Student: Which surface of the target does this nanobody cover? The target is a DUF1801 domain-containing protein from a Paracoccaceae bacterium.

Target sequence: MRKFADPNVEITFYEFPEPRRELLFDLRDTIYRVSEADKRIGDLSEELRWGDPSYITAQTNSGSTVRLGLFGKTKVALLFHCKTSLVEDFKQKYSNELKYSKNRAIVIDPLSVPPTEILENCIHASLTYKLRDS

Starting binder: QVQLQESGGGLVQAGGSLRLSCAASGRISSITVIGWFRQAPGKEREFVAAVRWSSPRTYNADSVKGRFTISRDNAKNTVSLQMNSLKPEDTAVYYCAAMTVDRSTGEYTAYWGQGTQVTVSS

Predicted starting complex, target first:
């Protein structure tokens, strides 16, 4: 598990209720795995934004922020910036594989087996979002 | 803006107990969560336990679950950590930490105490 530099983020992860906390840790590891696999993304900044763990391409400005949070009473959200086309694109490409909320979130059930490769692709698309037109 | 002072550390034998205390002062109304971290020599700092400032909800790291209990006294603006069934592996400097938020920016800041040494001998 990747170490926390920011105690605010670390405490927030321990506040998450199980079984959602375990999935949120797994998603955090997935975000870092994606960033480490593509050097254009660089080192991520991990911060709380309005109480949510947020992953920002601060070094390279390669993409759009990815956020993690709770969804409803039992689910988890992988959140994307509302001004991007990301979730709209995901809905067309992965309509049967993922569940969504509005044009902002992929919604994940911690009791199901997450589609890890597809989630990696979605995270990568966000973290490289600004490279699309450059 | 928030000042934290720990107390209650010391030397104790394995199986024993200690109670740490953390007094908060300053802009304490901005605190959202307060708790404890620890750092052993040559190791990374790790989370121990936390409590919400305005609710009874508490959180513990798995390594101390069932042995450590965090509590808060709002009248005295203090947070305590009751440490039972202590093991040599619990030897560390224990730091009180408070999370604060700026509601206008959504930015979080952490404030730290100076730490108190806990040494558990075998």
């Amino acid at each position: 598990m990747r170490k926390f530099a920011d105690p605010n983020v670390e405490i927030t992860f321990y506040e998450f209720p199980e079984p959602r906390r375990e999935l949120l840790f797994d998603l955090r590891d997935t975000i870092y795995r994606v960033s480490e696999a593509d050097k254009r993304i660089g080192d991520l900044s991990e911060e709380l934004r309005w109480g949510d763990p947020s992953y920002i391409t601060a070094q390279t400005n390669s993409g759009s922020t990815v956020r993690l949070g709770l969804f409803g009473k039992t689910k988890v959200a992988l959140l994307f910036h509302c001004k991007t086309s990301l979730v709209e694109d995901f809905k067309q490409k992965y309509s049967n594989e993922l569940k969504y909320s509005k044009n902002r979130a992929i919604v994940i059930d911690p009791l199901s087996v997450p589609p890890t490769e597809i989630l990696e692709n979605c995270i990568h698309a966000s973290l490289t979002y600004k490279l699309r037109d450059s | 803006q928030v000042q934290l002072q720990e107390s209650g550390g010391g030397l104790v034998q394995a199986g024993g107990s200690l109670r740490l205390s953390c007094a908060a002062s300053g802009r304490i109304s901005s605190i959202t969560v307060i708790g404890w971290f620890r750092q052993a020599p040559g190791k990374e700092r790790e989370f121990v336990a936390a409590v919400r400032w305005s609710s009874p909800r508490t959180y513990n790291a798995d390594s101390v679950k069932g042995r450590f209990t965090i509590s808060r006294d709002n009248a005295k603006n203090t947070v305590s950590l009751q440490m039972n069934s202590l093991k040599p592996e619990d030897t560390a400097v224990y730091y009180c930490a408070a999370m604060t938020v700026d509601r206008s920016t959504g930015e979080y800041t952490a404030y730290w105490g100076q730490g108190t040494q806990v040494t558990v001998s075998s």

Tutor: It covers a helical stretch bearing the target's P7, N8, E10, I11, Y14 and E15, plus a strand and loop from L48 to G51. The binder's V33, F37, F47, A50 and M99 gather around I11, its R52 forms a salt bridge with E15, and its Y108 lies against N8, L48, W50 and G51. Numbering is sequential along each chain, with no antibody scheme. All structures and changes in binding here are computed, not measured.

Student: Each trial is compared with the best design so far, the parent sequence. With A110→I in the binder's CDR3, is predicted binding tightened or loosened?

Tutor: Loosened, by the look of it. A110 grazes the target's P7 and N8. With the larger isoleucine the binder cannot be placed reliably, so contacts offer no explanation.

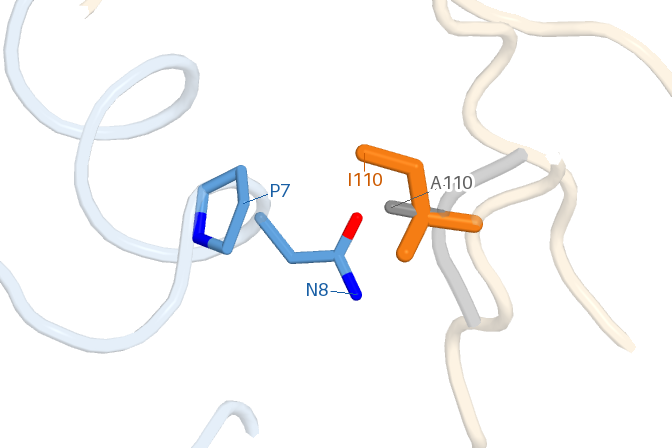
A110→I beside the target's P7 and N8, with the old side chain gray, the new one orange and target residues blue. Each close-up shows one of several predicted models, with close polar atoms joined by dashes; the text counts only contacts that most of the models share.

Student: Tell me whether combining V101→L, D102→N and A110→E gains or loses affinity.

Tutor: It loses predicted affinity. In CDR3, V101 and D102 have no lasting hold on the target, and A110 only skims it. The variant's placement is uncertain, and no single change can be blamed.

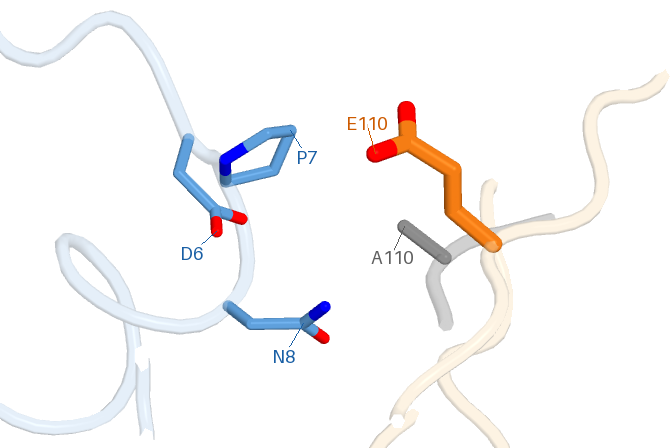
A110→E with the target's D6, P7 and N8.

Student: What happens to affinity when T109→D is introduced?

Tutor: Predicted affinity falls. T109, in CDR3, brushes the target's N8. Aspartate adds a negative charge there, but the model settles on no dependable arrangement, leaving the cause open.

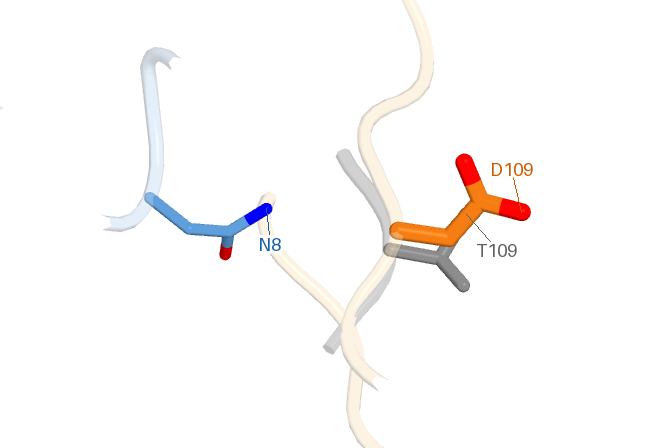
T109→D next to the target's N8.

Student: I'm considering ordering E107→R. Does it bind better or worse than the parent sequence?

Tutor: Better, the prediction says, so it is carried forward. E107 in CDR3 makes no consistent contact, whereas arginine rests against the target's R49. Their like charges should repel, but arginines can stack their flat ends, and that packing may outweigh the cost.

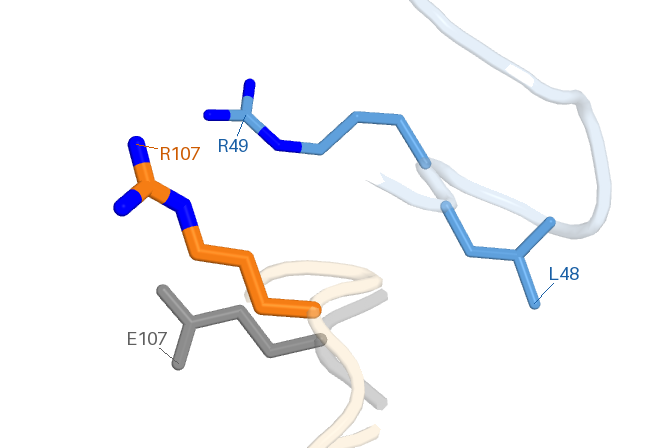
E107→R with the target's L48 and R49.

Student: Does binding get worse or better with G106→V?

Tutor: Worse, most likely. The backbone of G106 in CDR3 hydrogen-bonds to the backbone of the target's W50. Valine trades that bond for side-chain contact with W50, and the binder's R107 leaves R49. The loop may need glycine's flexibility to get close.

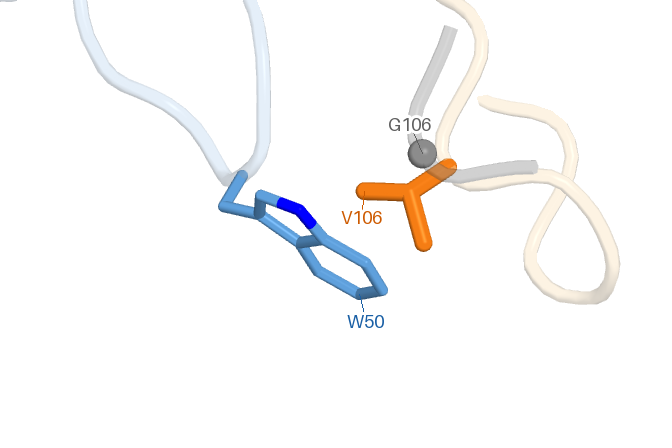
G106→V beside the target's W50.

Student: Would M99→H, G106→Y and T109→H together be expected to raise or lower binding?

Tutor: Lower it greatly. In the parent sequence, M99 in CDR3 lies against the target's P7, N8 and I11, G106 bonds to W50, and T109 skims N8. No trustworthy complex emerges with the new rings. Losing the glycine is a plausible cause, but it isn't isolated.

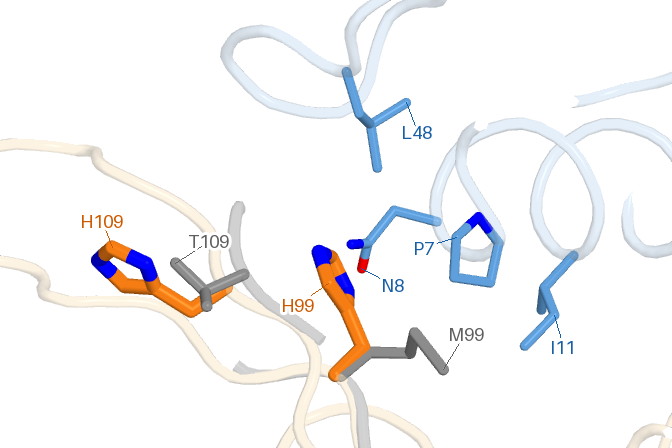
M99→H and T109→H near the target's P7, N8, I11 and L48, with the variant laid onto the earlier design's pose.

Student: With G106→A, is binding tightened or loosened?

Tutor: Loosened, in the prediction. Alanine touches the target's W50, but the backbone hydrogen bond disappears. The binder's R107 gains a salt bridge with the target's E47, apparently without making up the loss. Even a methyl group seems too much here.

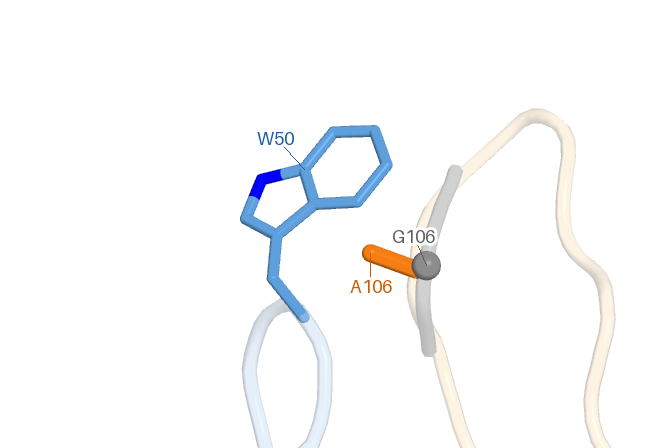
G106→A beside the target's W50.

Student: Does the G106→L variant gain or lose affinity?

Tutor: It loses a great deal of predicted affinity. Glycine's bond to the target's W50 gives way to a complex too uncertain to read. Alongside alanine and valine, this suggests the backbone approach matters more than added hydrophobic surface.

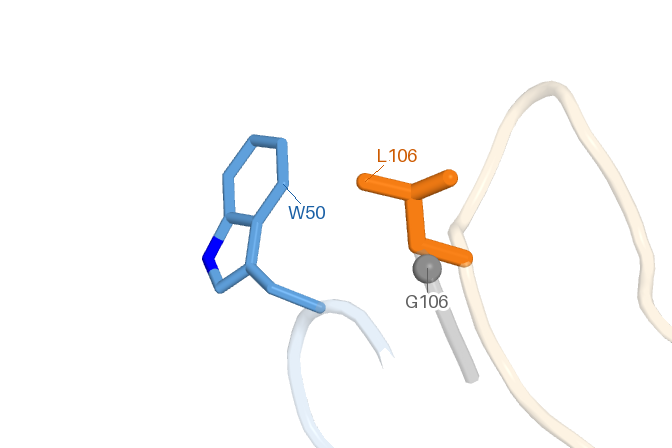
G106→L beside the target's W50.

Student: What happens to affinity with Y59→K in CDR2?

Tutor: Predicted affinity holds about steady, and the parent sequence stays. Tyrosine lies against the target's E15. Lysine lies along Y14 instead, bringing its positive charge near the target's R21. It may simply exchange one modest contact for another.

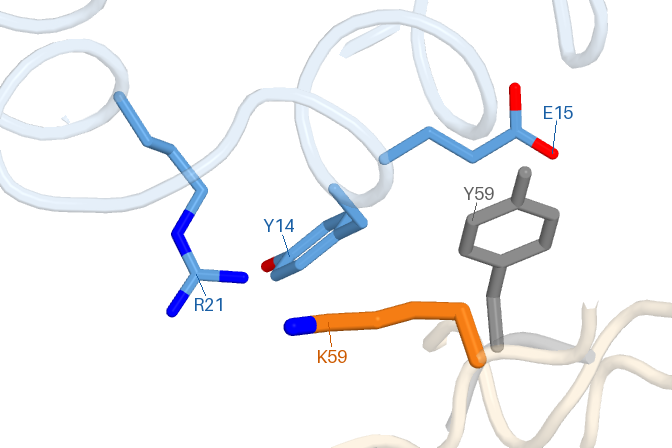
Y59→K with the target's Y14, E15 and R21.

Student: Would T109→D bind better or worse on the present parent sequence, which carries R107?

Tutor: Better, as modelled, and it is kept. Threonine only brushes the target's N8, while D109 hydrogen-bonds to it through its own backbone. This same change fared worse beside E107. Perhaps neighboring negative charges unsettled the loop, and arginine relieves that.

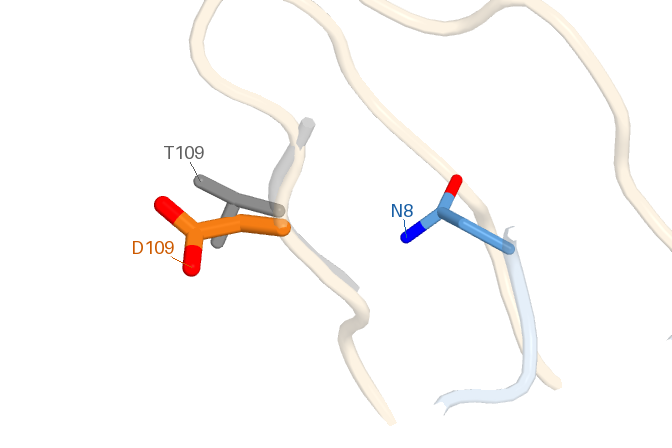
T109→D next to the target's N8.

Student: Does binding get worse or better with V33→L plus D109→R?

Tutor: Worse, most likely. Leucine in CDR1 touches the target's I11 as valine does, R109 keeps the backbone bond to N8, and the binder's F37 gains contact with E10. The contacts don't explain the drop, and either change could be responsible.

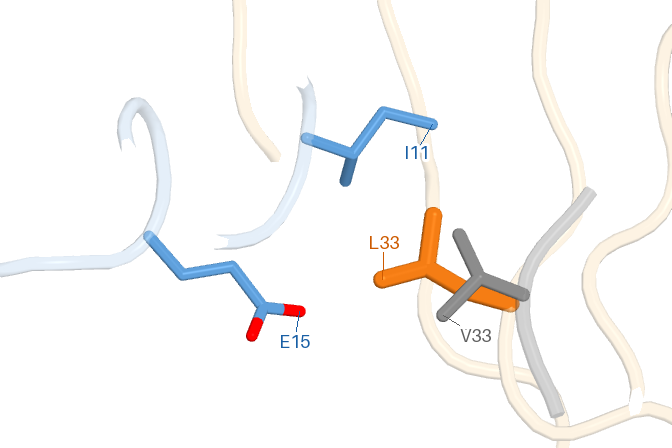
V33→L with the target's I11 and E15.

Student: Would Y59→F be expected to raise or lower binding?

Tutor: Raise it, so F59 joins the parent sequence. Tyrosine reaches only the target's E15, while phenylalanine spans I11, Y14 and E15. The binder's R57 also gains packing and a salt bridge with E15, and F37 meets E10, though A50 leaves I11. Without the hydroxyl, the ring probably settles better onto this largely nonpolar patch.

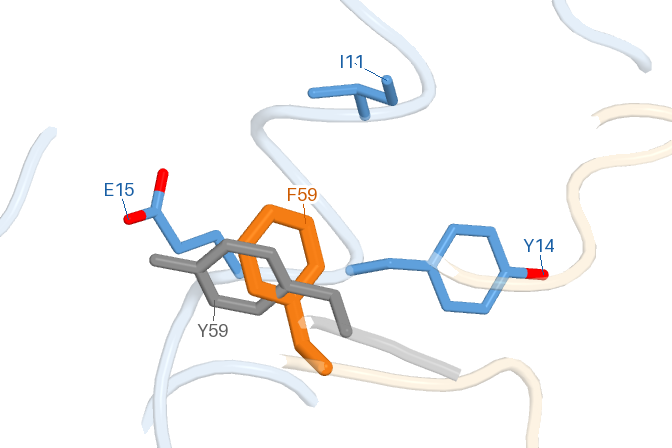
Y59→F with the target's I11, Y14 and E15.

Student: With M99→Q and V101→L, is binding tightened or loosened?

Tutor: Tightened, by the look of the prediction, and both are kept. Methionine lies against the target's P7, N8 and I11. Glutamine concentrates on N8, touching it and hydrogen-bonding to its side chain and backbone, as suits one amide meeting another. Position 101 stays off the target, so Q99 is the likelier contributor, though it isn't tested alone.

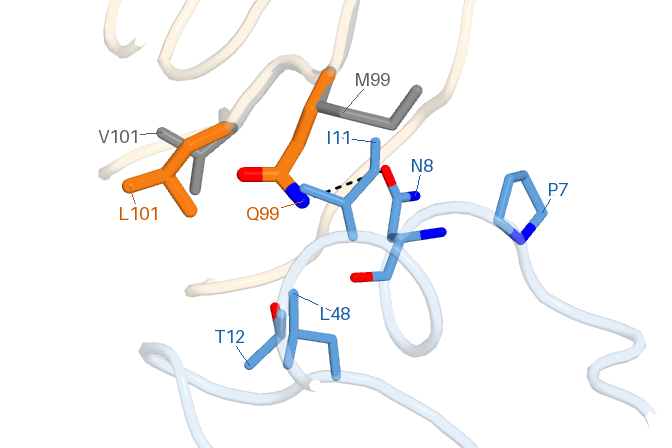
M99→Q and V101→L with the target's P7, N8, I11, T12 and L48.

Student: Tell me whether F59→Y now gains or loses affinity.

Tutor: It loses predicted affinity, by a wide margin. The ring gives up the target's I11 and Y14, keeping only E15, and the binder's R57 loses its packing and salt bridge there. The only chemical difference is a hydroxyl, supporting the idea that a polar tip fits this patch poorly.

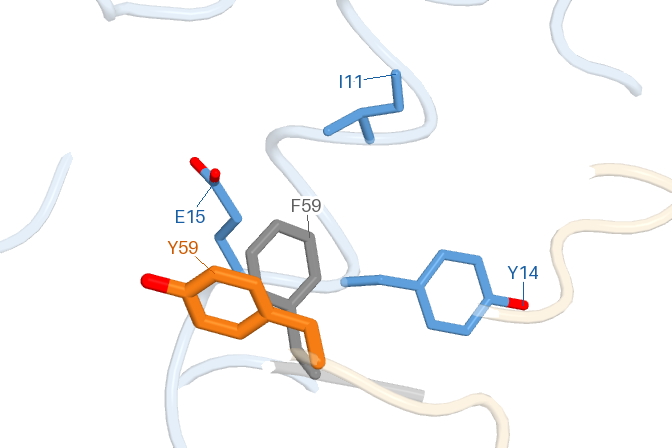
F59→Y with the target's I11, Y14 and E15.

Student: What happens to affinity when P56→G, D102→N and A110→I are introduced?

Tutor: Predicted affinity rises, and all are carried forward. Position 56 in CDR2 stays clear of the target, and 102 grazes W50 before and after. I110 rests firmly against the target's P7, where alanine only skimmed P7 and N8. Meanwhile the binder's R57 stops packing against E15, and Q99 loses its packing with N8 and its bond to that residue's backbone. Isoleucine suits proline's nonpolar ring, but it fared worse alone in the starting binder, so credit remains uncertain.

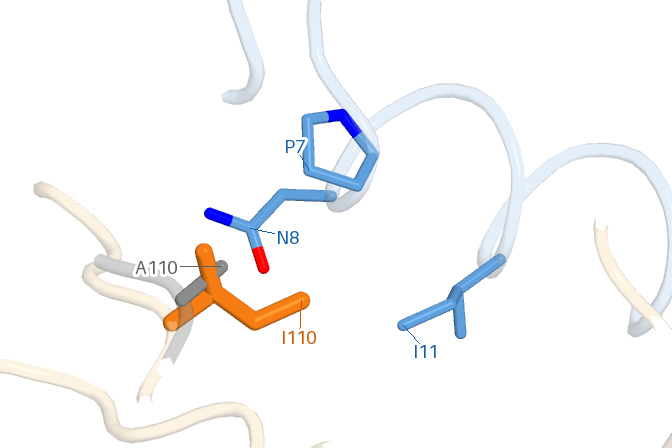
A110→I with the target's P7, N8 and I11.

Student: If I ordered I110→L, should I expect better or worse binding?

Tutor: Neither; it's predicted to be about the same, so I110 stays. Both side chains lie against the target's P7, suggesting that the exact branching matters little.

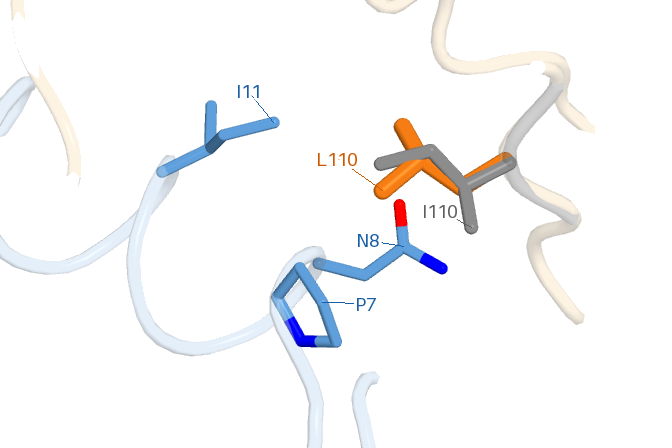
I110→L with the target's P7, N8 and I11.

Student: Does binding get worse or better with R103→L in CDR3?

Tutor: Most likely neither, and R103 remains. Arginine and leucine each only brush the target's W50, so this position seems too peripheral for its charge to matter.

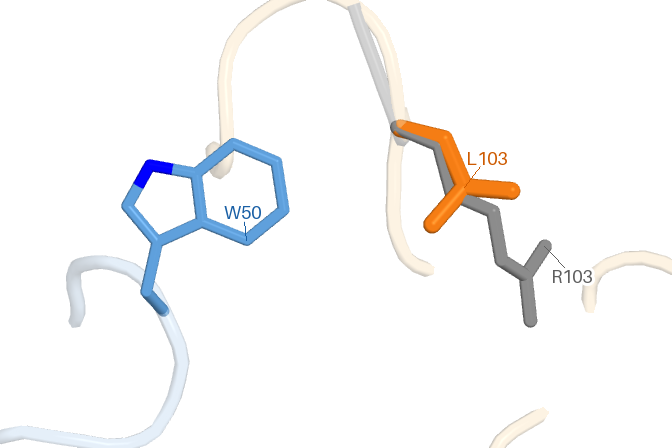
R103→L near the target's W50.

Student: Would N102→Y be expected to raise or lower binding?

Tutor: Neither; it would likely leave binding unchanged, and N102 stays. Asparagine grazes the target's W50, while tyrosine finds no lasting contact, so little seems at stake.

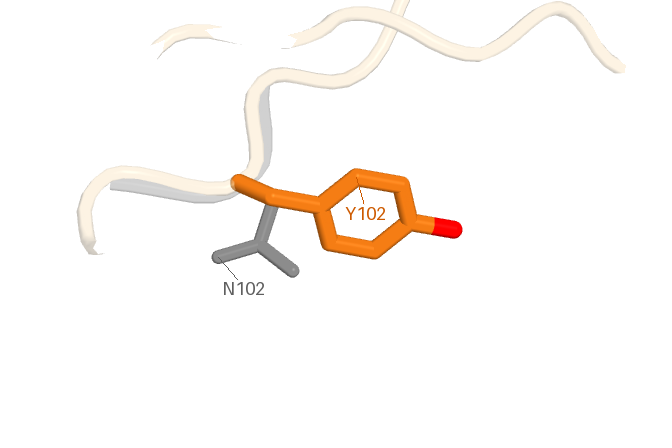
N102→Y, with no target residue close enough to be drawn.

Student: Which design is best overall?

Tutor: The one carrying P56→G, Y59→F, M99→Q, V101→L, D102→N, E107→R, T109→D and A110→I. It is predicted to bind far better than the start, with a confidently modelled interface.

Final binder: QVQLQESGGGLVQAGGSLRLSCAASGRISSITVIGWFRQAPGKEREFVAAVRWSSGRTFNADSVKGRFTISRDNAKNTVSLQMNSLKPEDTAVYYCAAQTLNRSTGRYDIYWGQGTQVTVSS

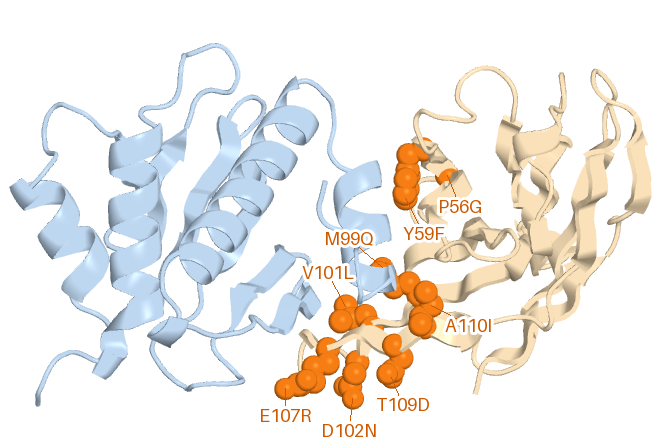
The whole final complex, with the target pale blue, the binder pale orange and side chains that differ from the start as orange spheres.

Student: So what does this target want from a binder?

Tutor: The predictions favor nonpolar cover for its helix: the binder's V33, F37, F47 and F59 around the target's I11, with F47 and F59 reaching Y14, and I110 and W112 against P7. Leucine serves equally at 110. Polar partners complete that face, with the binder's Q99 bonding to N8, R52 pairing with E15, and D62 with R21. The framework and R52 contacts are never tested by substitution.

At the target's strand and loop, they favor G106 for its backbone bond to W50, R107 against R49, and the aromatic Y108 across N8, L48, W50 and G51. Aspartate at 109 is favored with R107, but not with E107. Positions 102 and 103 look tolerant. The things to avoid are a side chain at 106, a polar tip at 59, and assuming that a change behaves alike in every parent sequence.